Tuning a helical minibinder against a YopX domain protein

The starting design is a 68-residue minibinder that lays its second and third helices against a YopX protein domain-containing protein from Bacillaceae. Every structure and binding outcome described here is computed rather than measured.

Target sequence: MKYFVSDEHWDLIGYSKQLKALHTRVNKNTYDFFSNNSFHDAHIFDIKLINHSNSSSEDVEELDPTSLEARIKHVNGDEYTLIWNGVKKYRFDYDITTNTYVNSNEIVCEGKRGIDEWGYDEIILLNEQYLSHEIILHSGAEILIHCREIDLKKY

Starting binder sequence: GPPTLEELLQIFAERYDEFARNDPEHREIFERMAPVMQHAADENDAQLARRAIDRLDFLIEDIRARRE

On the binder's helix 2, R32, M33, V36 and H39 line up along target E8, W10, L12 and I13. Helix 3 shares that patch and covers more ground, from Q47 beside target N36 to F58 against target H40 and Y120. Each mutant is compared with the parent sequence, meaning the best design up to that point.

The first mutant, R32W, ranks far worse than the start. The helix 2 arginine hydrogen-bonds to the backbone of target E8 and rests against E8 and W10. With tryptophan, the binder cannot be placed reliably, so it is only an inference that the rigid ring is a poor substitute for arginine's flexible reach.

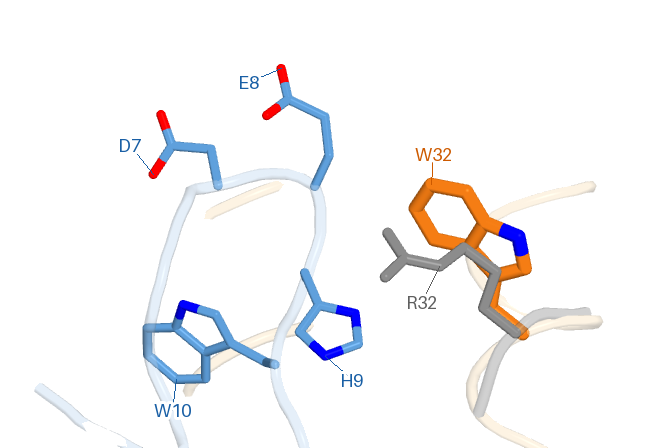
R32W beside target D7, E8, H9 and W10, with the old side chain in gray, the new one in orange and target residues in blue. In every panel, a dashed line is a polar contact in that particular model; only those that persist from model to model count as bonds in the text.

M33V, one position along, is predicted to be tolerated, ranking about level with the parent sequence. Methionine touches target W10 and L12, while the shorter valine reaches only W10, suggesting that the L12 contact is dispensable here. With nothing gained, methionine stays.

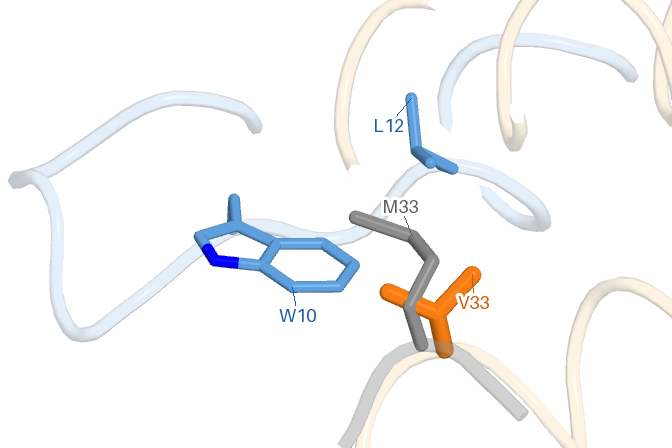
M33V with target W10 and L12.

D62R is predicted to strengthen binding greatly. The aspartate, late in helix 3, holds a negative charge close to target D7, and arginine turns that likely repulsion into a salt bridge. Elsewhere, binder D54 gains a hydrogen bond to target S38 and binder R55 meets target F4, while binder V36 leaves target I13. The charge reversal is the simplest explanation for the gain, and D62R joins the parent sequence.

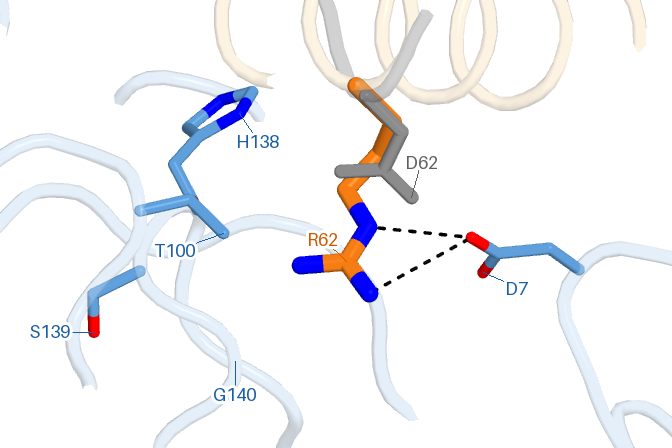
D62R near target D7, T100 and H138, with the old binder laid onto the new pose.

R55Y leaves the ranking essentially unchanged. This helix 3 arginine lies against target F4, W10 and L12 and hydrogen-bonds to the backbone of target S6. Tyrosine keeps the packing and extends it to target Y120, but gives up the hydrogen bond. The effects may cancel, and the change is not kept.

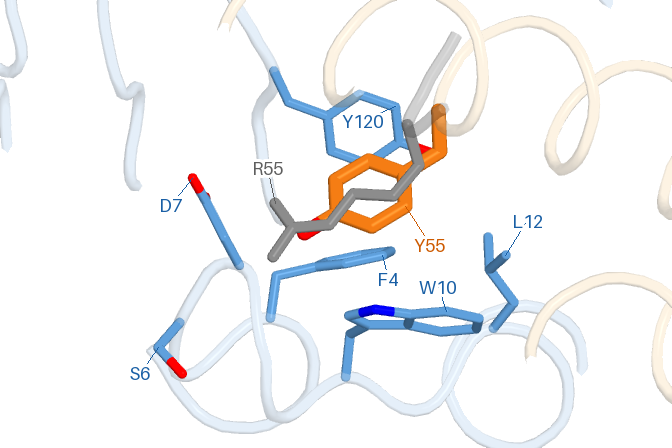
R55Y among target F4, S6, W10, L12 and Y120.

L59F is expected to reduce affinity sharply. Leucine and phenylalanine both contact target D7 and W10 from helix 3, and binder R32 and V36 even pick up contacts in the mutant. The larger ring may fit awkwardly, but the contacts do not explain the drop.

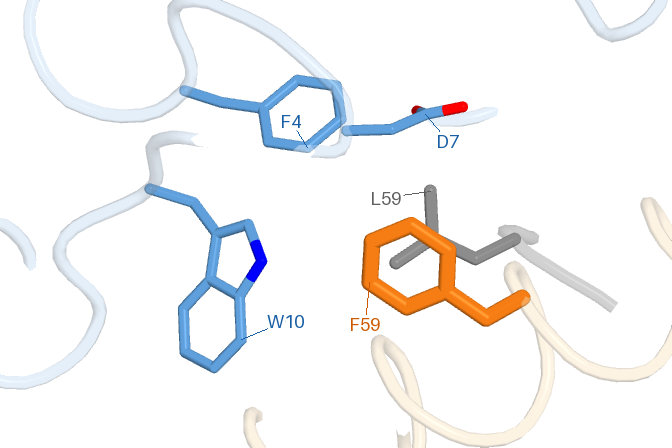
L59F beside target F4, D7 and W10.

The double mutant H39N/D45E ranks worse. On helix 2, asparagine touches target I13 just as histidine does. In the loop before helix 3, aspartate only grazes target S16 and K20, whereas the longer glutamate forms a salt bridge with K20. Binder F58 also loses touch with target H138. The salt bridge is not enough to carry the pair, and neither change can be blamed separately.

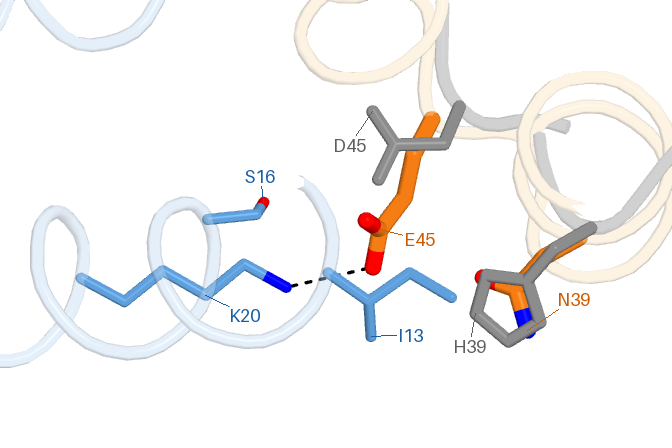
H39N/D45E with target I13, S16 and K20.

R32L is predicted to weaken binding. Leucine preserves the packing against target W10, but its hydrocarbon side chain cannot hydrogen-bond to the backbone of target E8. This suggests that arginine's polar tip contributes something that nonpolar contact alone cannot replace.

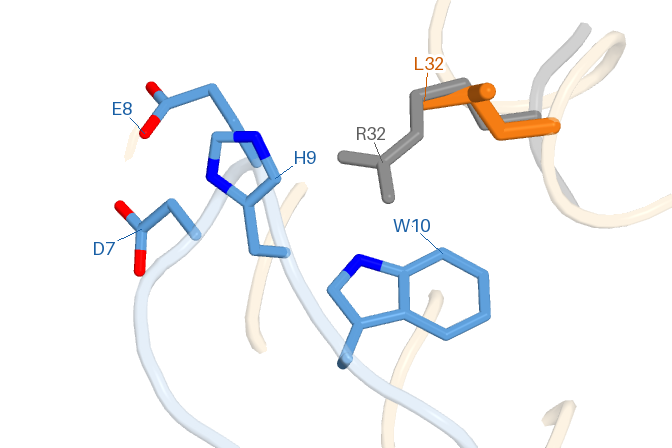
R32L next to target E8 and W10.

With D54W, predicted binding stays about the same. In the middle of helix 3, the aspartate hydrogen-bonds to target S38 and touches target H40. Tryptophan exchanges that bond for packing across target N37, S38 and H40. The site apparently has room for a large ring without rewarding it, and the parent sequence stands.

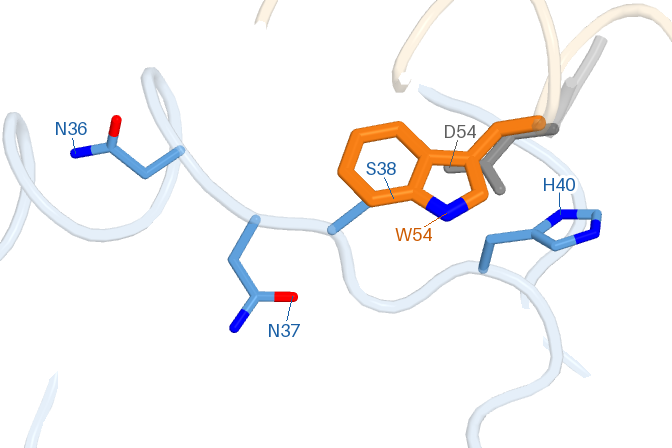
D54W alongside target N36, N37, S38 and H40.

D45V is predicted to be very damaging. The loop aspartate makes only glancing contact with target S16 and K20, yet the valine mutant has no dependable bound arrangement. Such light contacts hardly account for this. Aspartate often suits the turns between helices, so a branched, nonpolar residue may disturb the binder's own shape.

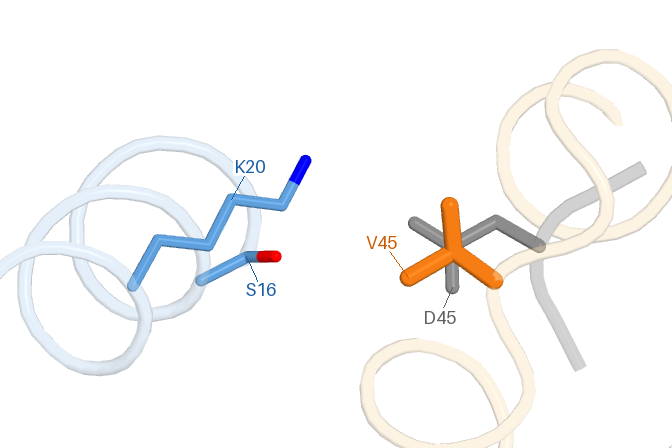
D45V near target S16 and K20.

R64N comes out neutral in the ranking. Near the end of helix 3, neither arginine nor asparagine engages the target consistently, which probably explains the indifference. Binder R62 gains a hydrogen bond to the backbone of target H138, and binder Q47 slips off target S35. The change is left behind.

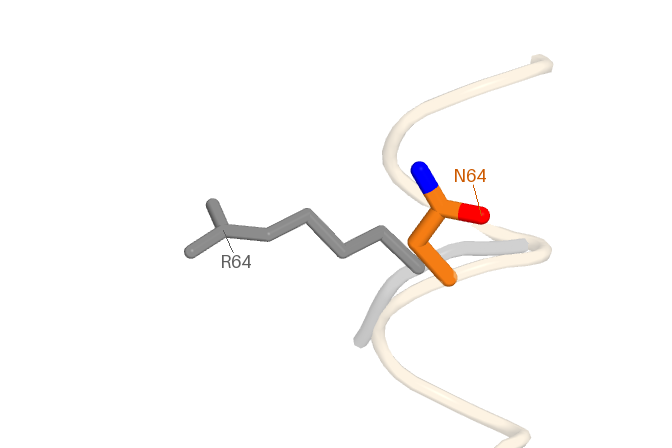
R64N, with the old binder laid onto the new pose and no target residue close enough to draw.

V36Y ranks far worse than the parent sequence. The helix 2 valine touches target L12, while tyrosine spreads over target W10, L12 and I13 and hydrogen-bonds to the W10 backbone. However, binder L48 loses its contact with target I13. The ring may be winning its contacts at the expense of the fit around it.

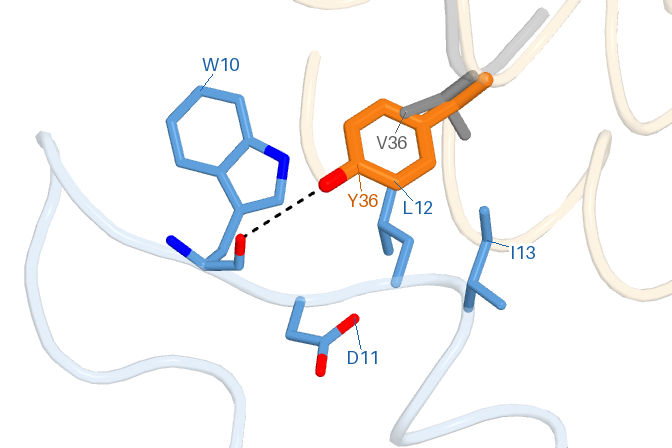
V36Y against target W10, D11, L12 and I13.

I29L/E68T is expected to enhance affinity. On helix 2, isoleucine has no lasting contact with the target, and leucine just brushes target W10. At the binder's C-terminus, glutamate skims target S104 and N105, while threonine skims N103. Binder R50 also gains packing against target N37. These small differences offer no clear explanation, and the credit cannot be assigned to either change. Both join D62R in the parent sequence.

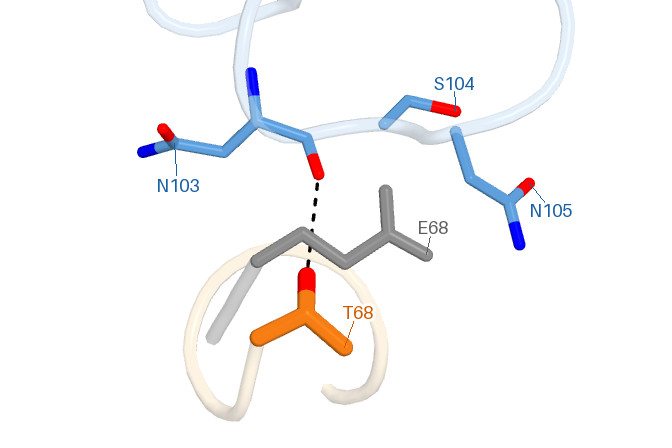
E68T near target N103, S104 and N105.

R32I is predicted to diminish binding severely. Like leucine, isoleucine stays against target W10 and forfeits the hydrogen bond to the backbone of target E8. Tryptophan, leucine and isoleucine all fall short of arginine, which supports the idea that this position needs a long, flexible hydrogen-bond donor.

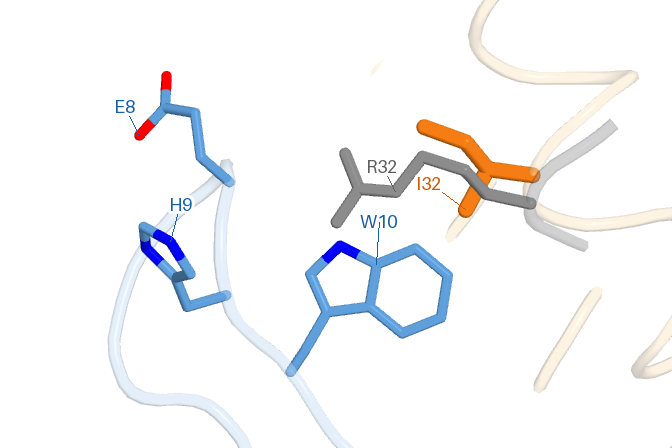
R32I beside target E8, H9 and W10.

For A52M, the prediction is much weaker binding. The helix 3 alanine scarcely reaches target L12, whereas methionine presses against both W10 and L12. Around it, binder M33 loses target L12, binder R55 loses target F4 and binder R50 stops packing against target N37. The longer side chain seems to intrude on space that its neighbors already use.

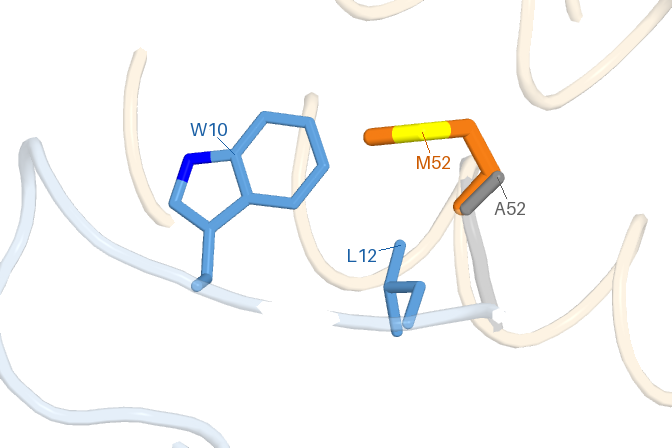
A52M with target W10 and L12.

M33Y is predicted to be highly damaging. Where methionine spans target W10 and L12, tyrosine holds only L12, and the binder shifts on the target. Binder R32 also comes off W10, and a new salt bridge from binder R55 to target D7 does not make up the difference. Since valine keeps W10 and is tolerated, the likely trouble is a bulky ring disrupting the packing around that tryptophan.

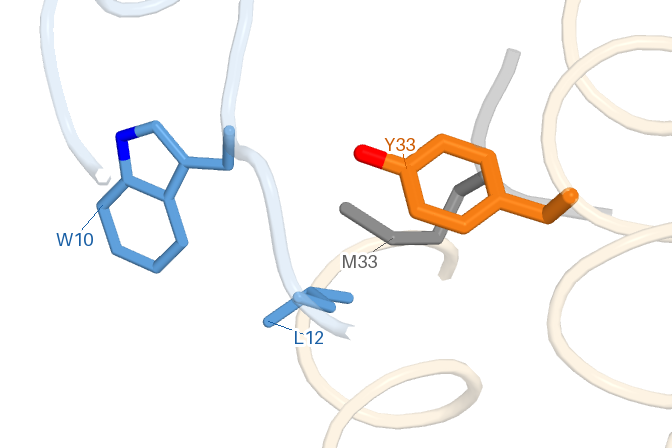
M33Y beside target W10 and L12.

D54V is predicted to boost binding. Valine gives up aspartate's hydrogen bond to target S38 and instead nestles against target S38, H40 and Y120. Binder R55 now reaches Y120 too, and binder E61 hydrogen-bonds to target H40, though it also nears the like-charged target D41. Binder R50 loses a hydrogen bond to target N37, and binder F58 parts from target H138. Tryptophan at position 54 misses Y120 and brings no gain, so a compact nonpolar group directed toward that ring may be what helps. The change is kept.

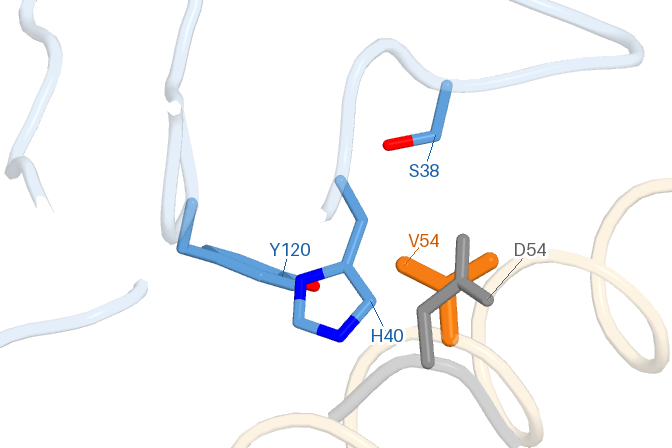
D54V among target S38, H40 and Y120.

The best design overall carries I29L/D54V/D62R/E68T. It ranks far better than the start, and its interface is predicted with confidence.

Final binder sequence: GPPTLEELLQIFAERYDEFARNDPEHRELFERMAPVMQHAADENDAQLARRAIVRLDFLIERIRARRT

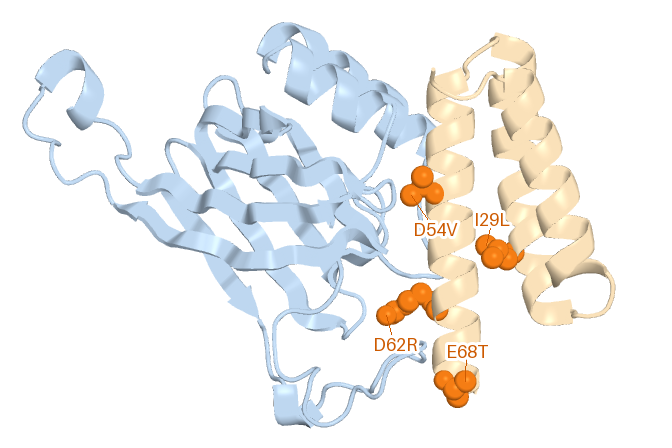
The whole final complex, with the target in pale blue, the binder in pale orange and the side chains that differ from the start as orange spheres.

Against this target, the predictions favor a binder that covers target W10, L12 and I13 without crowding them. Binder M33, V36, L48 and L59 supply moderately sized nonpolar side chains, with a small A52 alongside. Valine is tolerated at binder position 33, and either arginine or tyrosine serves at 55. Over target H40 and Y120, the favored arrangement is a compact V54 beside the binder's aromatic F58.

Among polar contacts, the predictions favor arginine at binder position 32, reaching the backbone of target E8, and a positive charge at 62, facing target D7. Binder Q47 and R51 also form hydrogen bonds, though no mutant tests them, and L29 and T68 are supported only as a pair. The things to avoid are an acid at binder position 62, nonpolar replacements for R32, valine in the loop at 45, and extra bulk at 33, 36, 52 or 59, which is predicted to weaken binding even when it adds contacts.